Q: What is the target, and where does the binder sit?

A: It is a PTS EIIB type-2 domain-containing protein from Bacillota. The site runs along a helix and the loop leading into it, with another loop alongside. All structures and binding outcomes here are computed rather than measured.

Q: Here is the target: MKIACVCAMGLGSSLILRMTVETALKQLHMKDVEVEVVDTSTARGSQADIIVSSHSFCEQLSDMGVAMIEVVNYTDANYIKEQLQKILFAQ

And the starting 88-residue minibinder: SNEDKAKQRGTIEEFLEALRHMSPAAALREIEEVLEHVKNFPDAEVQREYRKLAARADEYARRGSVTDEEREELLRLARALLIAEFVN

The predicted pose of the binder on its target:
Amino acid sequence: MKIACVCAMGLGSSLILRMTVETALKQLHMKDVEVEVVDTSTARGSQADIIVSSHSFCEQLSDMGVAMIEVVNYTDANYIKEQLQKILFAQ
Amino acid sequence: SNEDKAKQRGTIEEFLEALRHMSPAAALREIEEVLEHVKNFPDAEVQREYRKLAARADEYARRGSVTDEEREELLRLARALLIAEFVN
Repeated sequence: MKIACVCAMGLGSSLILRMTVETALKQLHMKDVEVEVVDTSTARGSQADIIVSSHSFCEQLSDMGVAMIEVVNYTDANYIKEQLQKILFAQ
Repeated sequence: SNEDKAKQRGTIEEFLEALRHMSPAAALREIEEVLEHVKNFPDAEVQREYRKLAARADEYARRGSVTDEEREELLRLARALLIAEFVN
């Protein structure tokens, strides 16, 4: 399974979002999940199962037919965990 | 688990290595971006590491210059903060 973090800018923000996704996966005890940071054009070719990004980028990529986790607070691991549970386990 | 902690440490080291290959001023800007995201948290250890890194970054930003040695100091402090926030 592959999760793509789509960020516009900066290595710092991208790191925080990736680390927060990894924390959520750790709390779910999920293994064999690839997490990558990509721009929007790379995201379209990435074959990601789930996209994690801001509202603006999730809207831009909405035609991909890929599950989206829209984040406001890049450090909110609990929110990402809850969204992953809904997507993966129909909760 | 130890595998999960190792993965997150690996992610941190990739970030720090990228900053080591950019100019000291550019590395400072990336560190300031990290600080902005993690400035509000309840954990006392994270707050302590945040204050150390923020004080150094503020000093270098106020001065308007960063040396190679000062970049390495920022990276060392950033590692401590990121481990405290995400790995512990």

How do they meet?

A: The binder's first helix lies along the target from Leu11 to Lys26. Its second covers target Gly10 to Ser13, and its fourth reaches target Leu15, Ile16 and Met19.

Q: How would you characterise the binder mutations Glu30→Ala and Glu33→Arg together?

A: Very unfavourable: predicted binding suffers greatly. Both second-helix glutamates hydrogen-bond to the target backbone within Leu11 to Ser13, where acidic groups plausibly suit the start of a helix. The variant cannot be placed reliably, so its contacts are unknown, and neither mutation can be blamed alone.

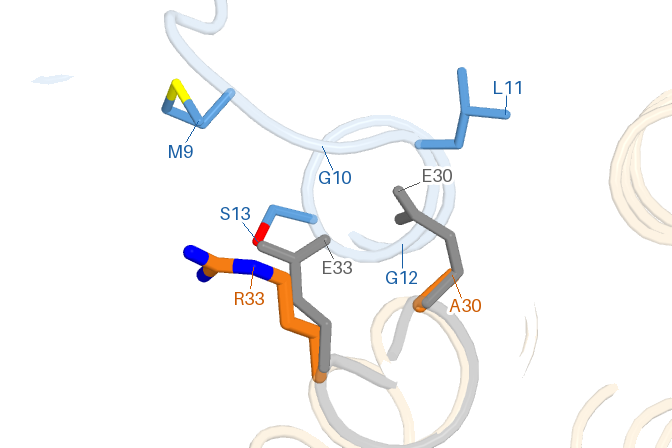
Glu30→Ala and Glu33→Arg overlaid on the earlier pose near target Met9 to Ser13, with old side chains gray, new ones orange and target residues blue. Here and below, any dashes link polar atoms that lie close in one sampled model; a bond that most other predictions lack is treated as absent in the text.

Q: What verdict would you give Glu33→Asp?

A: Neutral; predicted binding is flat, so Glu33 stays. The shorter acid still hydrogen-bonds to target Ser13, though not to Gly12. Binder His37 loses its bond to that serine, while binder Val38 gains contact with target Ile16, perhaps compensating.

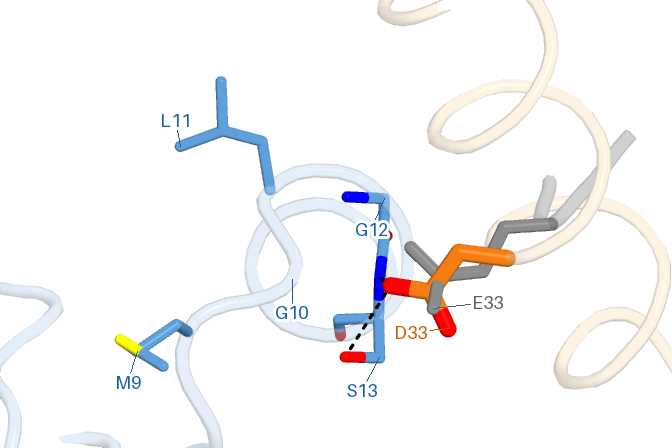
Glu33→Asp beside target Gly10, Gly12 and Ser13.

Q: Would Met22→Phe with Glu33→Asn make the binder better?

A: Probably not; it looks worse in the prediction. Phe22, in a binder loop, rests against target Leu11, which methionine only grazed. Asn33 makes the same contacts as aspartate did. The lost charge or the bulky ring could be responsible, but the contacts don't settle it.

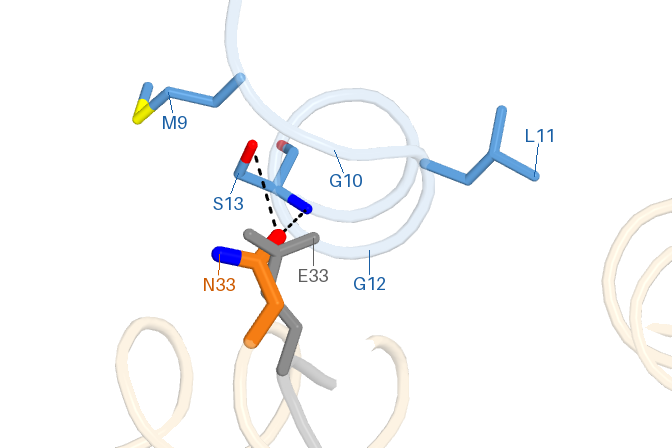
Glu33→Asn beside target Gly12 and Ser13.

Q: Would Glu33→Asp with His37→Tyr hurt how this binder sticks?

A: Yes, it's predicted to hurt. Asp33 bonds to the backbone of target Gly10, Gly12 and Ser13. Tyr37, on the second helix, adds contact with target Met9 but lacks histidine's hydrogen bond to Ser13. Aspartate alone is neutral, which casts suspicion on tyrosine, although that bond disappears there too.

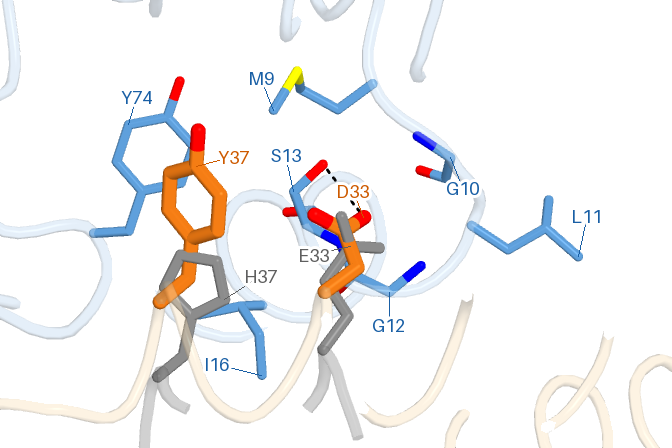
Glu33→Asp and His37→Tyr near target Met9, Ser13, Ile16 and Tyr74.

Q: In which direction do Gln8→Leu and Leu82→Phe push binding?

A: Sharply downward, as modelled. Gln8, on the first helix, hydrogen-bonds to target Thr23, Lys26 and the Met19 backbone; leucine merely touches Met19. Phe82, on the fourth helix, keeps target Leu15 and adds Ile16, so wider contact is no guarantee of improvement.

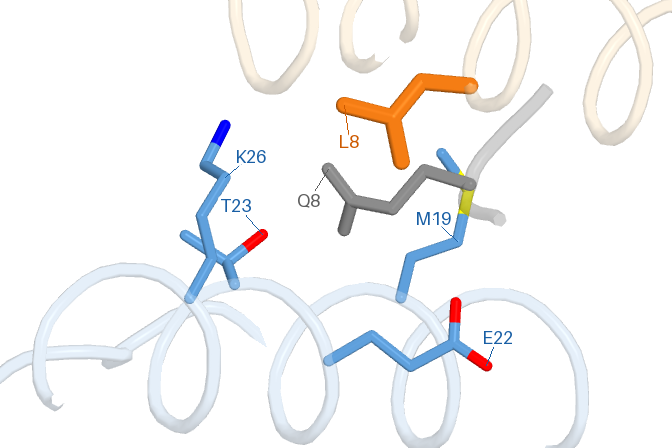
Gln8→Leu near target Met19, Glu22, Thr23 and Lys26.

Q: And what is the effect of Gln8→Leu alone?

A: Unfavourable: predicted binding suffers, though less. Leucine lies against target Met19 and Glu22 but cannot form glutamine's hydrogen bonds. The milder loss suggests that binder Phe82 adds harm of its own in the previous step.

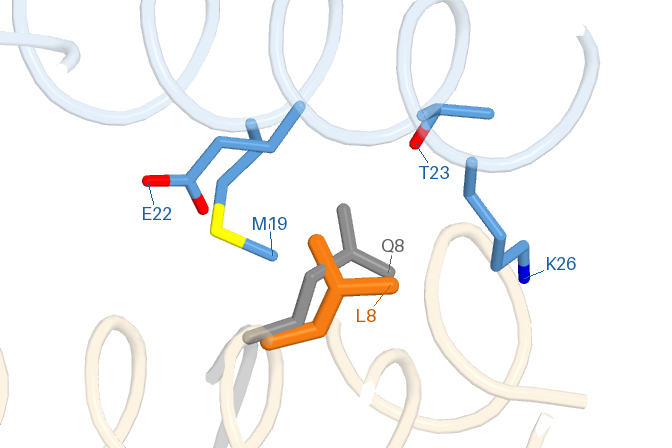
Gln8→Leu beside target Met19 and Glu22.

Q: What is your verdict on Gln8→Met with Ala18→Lys?

A: Neutral; computed binding is flat, and the start remains the best design so far. Met8 touches target Met19, Glu22 and Thr23, while Lys18, further along the first helix, reaches target Leu11. Methionine also gives up the hydrogen bonds, so leucine's trouble may partly be its branched shape.

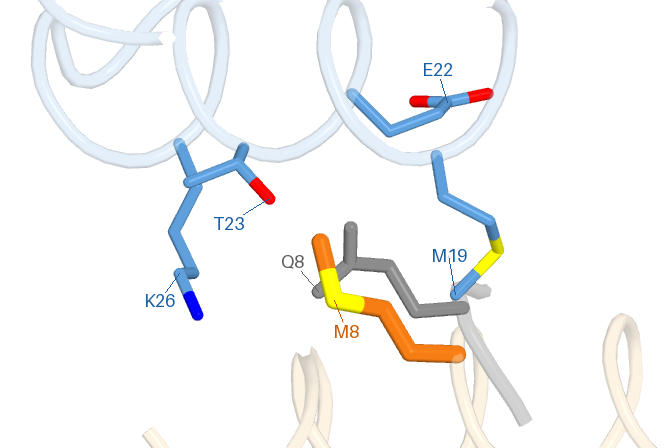
Gln8→Met near target Met19, Glu22, Thr23 and Lys26.

Q: Would Thr11→Arg improve the binder?

A: Probably, yes; predicted binding improves, making this the best design so far. On the first helix, threonine's hydrogen bond to target Glu22 becomes a salt bridge, and binder Lys7 also pairs with that glutamate. These attractions seem to outweigh the nearby positive charge of target Arg18 and binder Gln8's lost bond to target Lys26.

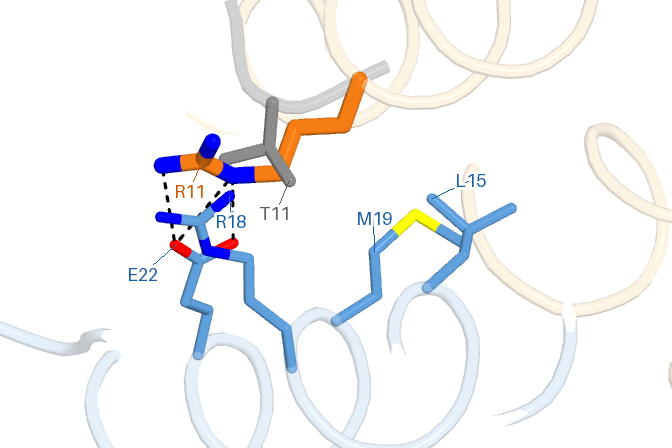
Thr11→Arg near target Arg18, Met19 and Glu22.

Q: Would adding Gln8→Met and Ala18→Glu hurt?

A: No, likely no real effect on predicted binding, and neither is kept. Met8 trades hydrogen bonds with target Met19 and Thr23 for simple contact with Met19 and Glu22. Binder Glu18 leans on target Leu11, which alanine scarcely reaches.

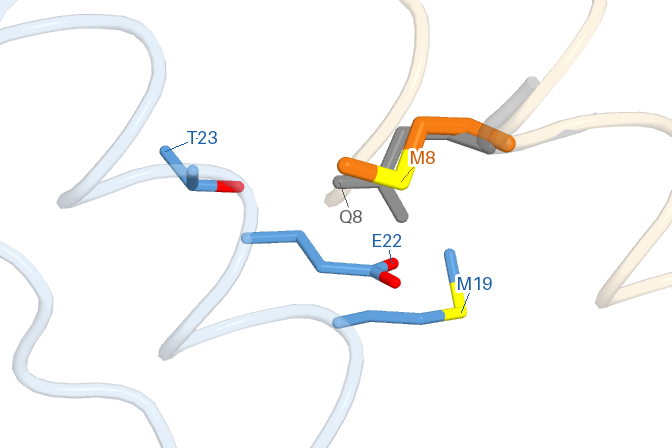
Gln8→Met near target Met19, Glu22 and Thr23.

Q: Which way does Ala18→Glu push binding by itself?

A: Nowhere; the prediction stays put. The added contact with target Leu11 brings no evident benefit. Comparison with the previous step suggests that binder Met8 is roughly neutral there too.

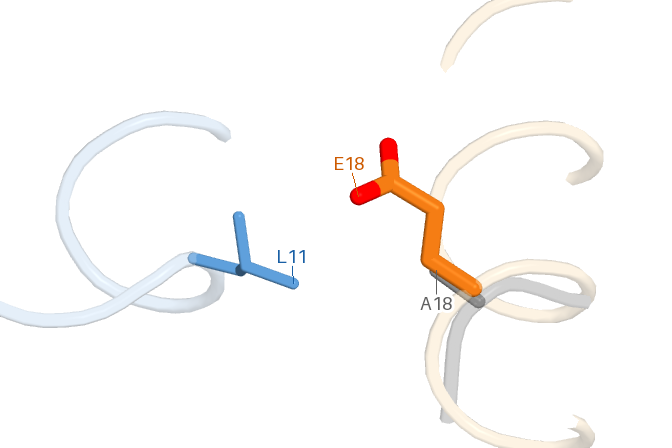
Ala18→Glu beside target Leu11.

Q: Characterise the effect of Gln8→Met with Glu85→Leu.

A: Very favourable: predicted binding improves greatly, and both join Arg11 in the best design so far. Met8 again lies against target Met19 and Glu22. On the fourth helix, Glu85 touched target Thr75; Leu85 only brushes target Ile16, and binder Phe41, in a loop, now meets Thr75. Removing the acid may let these surfaces settle together, but Leu85 is never tried alone, so the credit belongs to the pair.

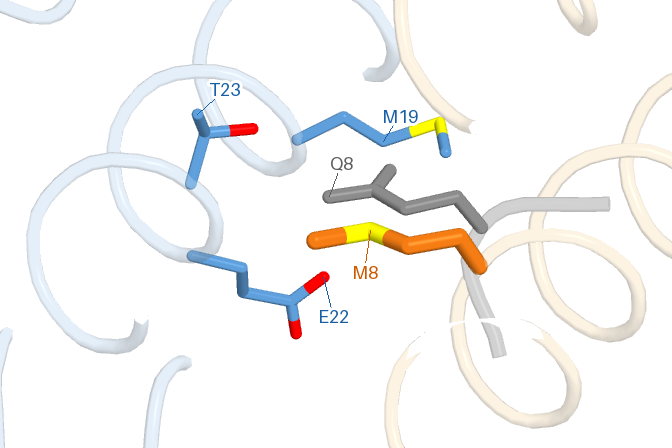
Gln8→Met beside target Met19, Glu22 and Thr23.

Q: What verdict would you give the reversal, Arg11→Thr?

A: Neutral; predicted binding is flat, and Arg11 stays. Threonine keeps contact with target Arg18 and Met19, losing both the salt bridge to Glu22 and the like-charge encounter with Arg18. Arginine's earlier advantage apparently depends on the surrounding design.

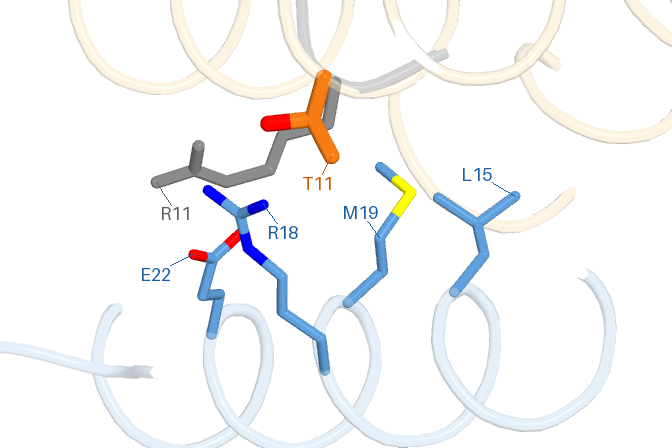
Arg11→Thr near target Arg18, Met19 and Glu22.

Q: Would Leu19→Ile with Glu30→Ile make it better?

A: Probably not; modelled binding looks unchanged. Binder position 19, on the first helix, only skims target Leu11 either way. Ile30 still touches that leucine but loses glutamate's backbone hydrogen bonds, and binder Glu33 loses its bond to the side chain of target Ser13. Nonpolar contact may make up the difference.

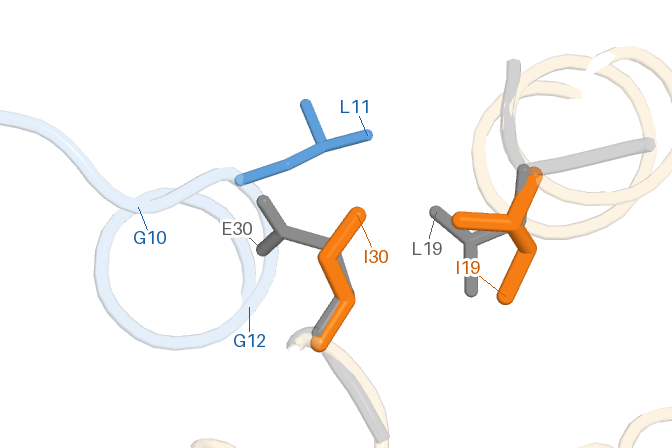
Glu30→Ile and Leu19→Ile near target Gly10, Leu11 and Gly12.

Q: Would Ala18→Leu weaken its hold?

A: No, no real effect is expected. Leucine makes fuller contact with target Leu11, as lysine and glutamate do, but even a hydrophobic partner there brings no gain.

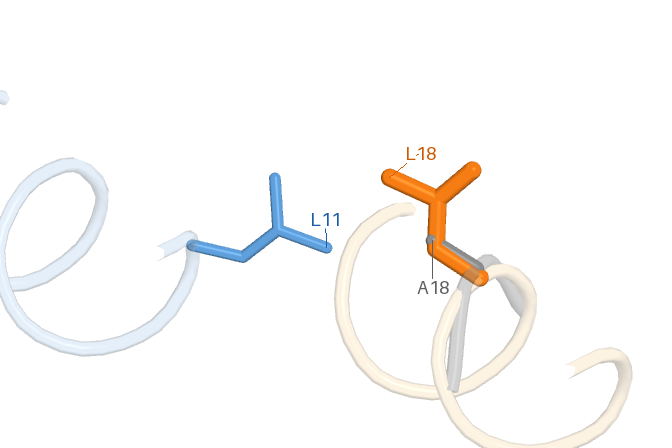
Ala18→Leu beside target Leu11.

Q: In which direction do Lys7→Leu and Ala18→Lys move binding?

A: Nowhere; computed binding stays put. Binder Lys7, on the first helix, by now hardly reaches target Glu22, and leucine finds no lasting contact, so there seems little to lose. Lys18 again meets target Leu11.

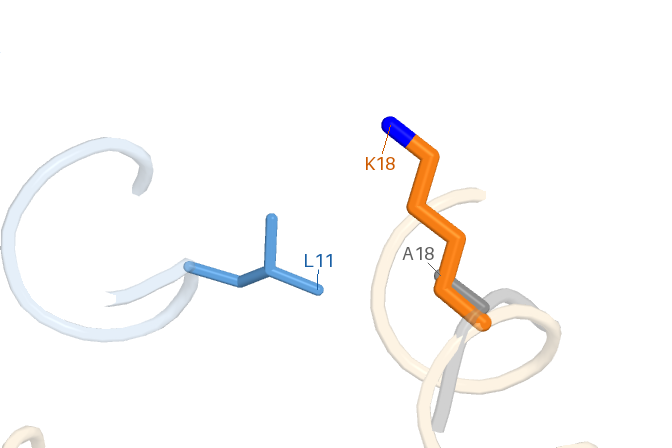
Ala18→Lys beside target Leu11.

Q: How would you characterise Arg11→Ser?

A: Neutral: predicted binding is unaltered. Serine gives up the salt bridge with target Glu22 but still touches Met19 and hydrogen-bonds to Arg18. Replacing a repulsion with a hydrogen bond may balance the loss.

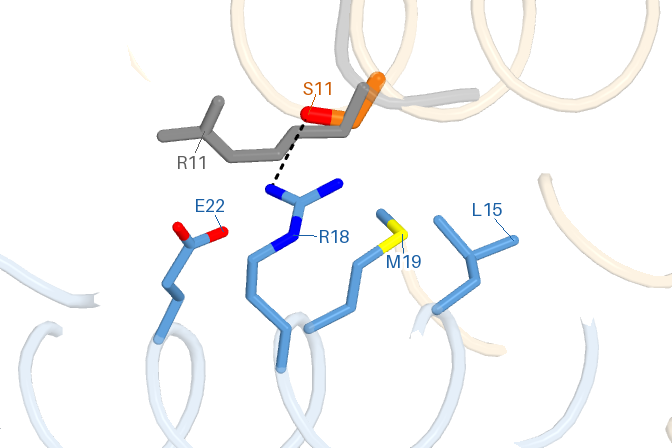
Arg11→Ser near target Arg18, Met19 and Glu22.

Q: What is your verdict on Glu30→Asp with Phe86→Met?

A: Very unfavourable; predicted binding drops steeply and the binder shifts position. Asp30 touches target Leu11 without glutamate's backbone bonds. Phe86, on the fourth helix, spanned target Ile16, Met19 and Thr20, whereas methionine just grazes Met19. Binder Arg11 also loses target Met19, and binder His37 its bond to target Ser13. Since Ile30 is tolerated without those backbone bonds, the missing ring is a plausible cause, though neither mutation is isolated.

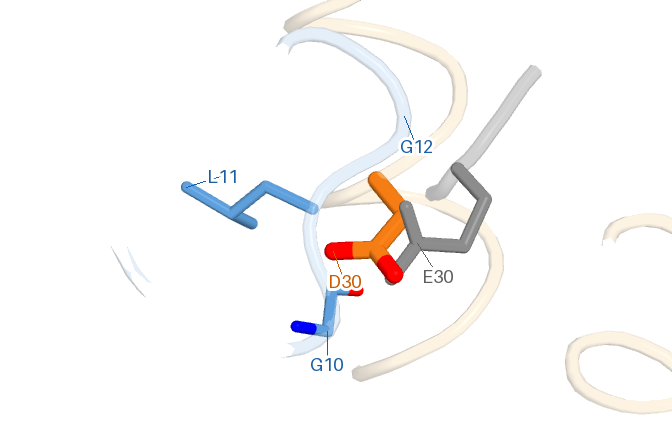
Glu30→Asp near target Gly10, Leu11 and Gly12.

Q: Which design comes out best overall?

A: The one carrying Gln8→Met, Thr11→Arg and Glu85→Leu. It is predicted to bind far better than the start, with a confidently modelled interface.

Its sequence is: SNEDKAKMRGRIEEFLEALRHMSPAAALREIEEVLEHVKNFPDAEVQREYRKLAARADEYARRGSVTDEEREELLRLARALLIALFVN

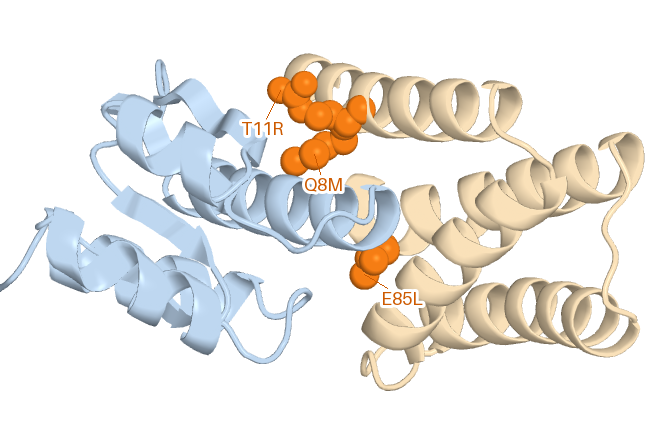
The whole final complex, with the target pale blue, the binder pale orange, and binder Met8, Arg11 and Leu85 as orange spheres.

Q: So what does this target want from a binder?

A: The predictions favour nonpolar cover along the target helix. Binder Met8, Ile12 and Phe86 surround target Met19, while binder Phe15 and Leu82 meet target Leu15. The large gain comes with flexible methionine at binder position 8 paired with leucine in place of the acid at 85.

At the start of that helix, they favour hydrogen-bonding partners for target Ser13: an acid at binder position 33, with histidine at 37. Binder Glu30 bonds to the neighbouring backbone, although isoleucine is tolerated there alongside Ile19. Binder Arg11 pairs with target Glu22, but threonine or serine does about as well once Met8 and Leu85 are present. Enlarging binder Ala18 offers no predicted gain.

They argue against leucine at binder position 8, especially with Phe82, and against the pairs Ala30 with Arg33, Phe22 with Asn33, Asp33 with Tyr37, and Asp30 with Met86. The safer predicted course keeps the acid at 33 and the aromatic ring at 86.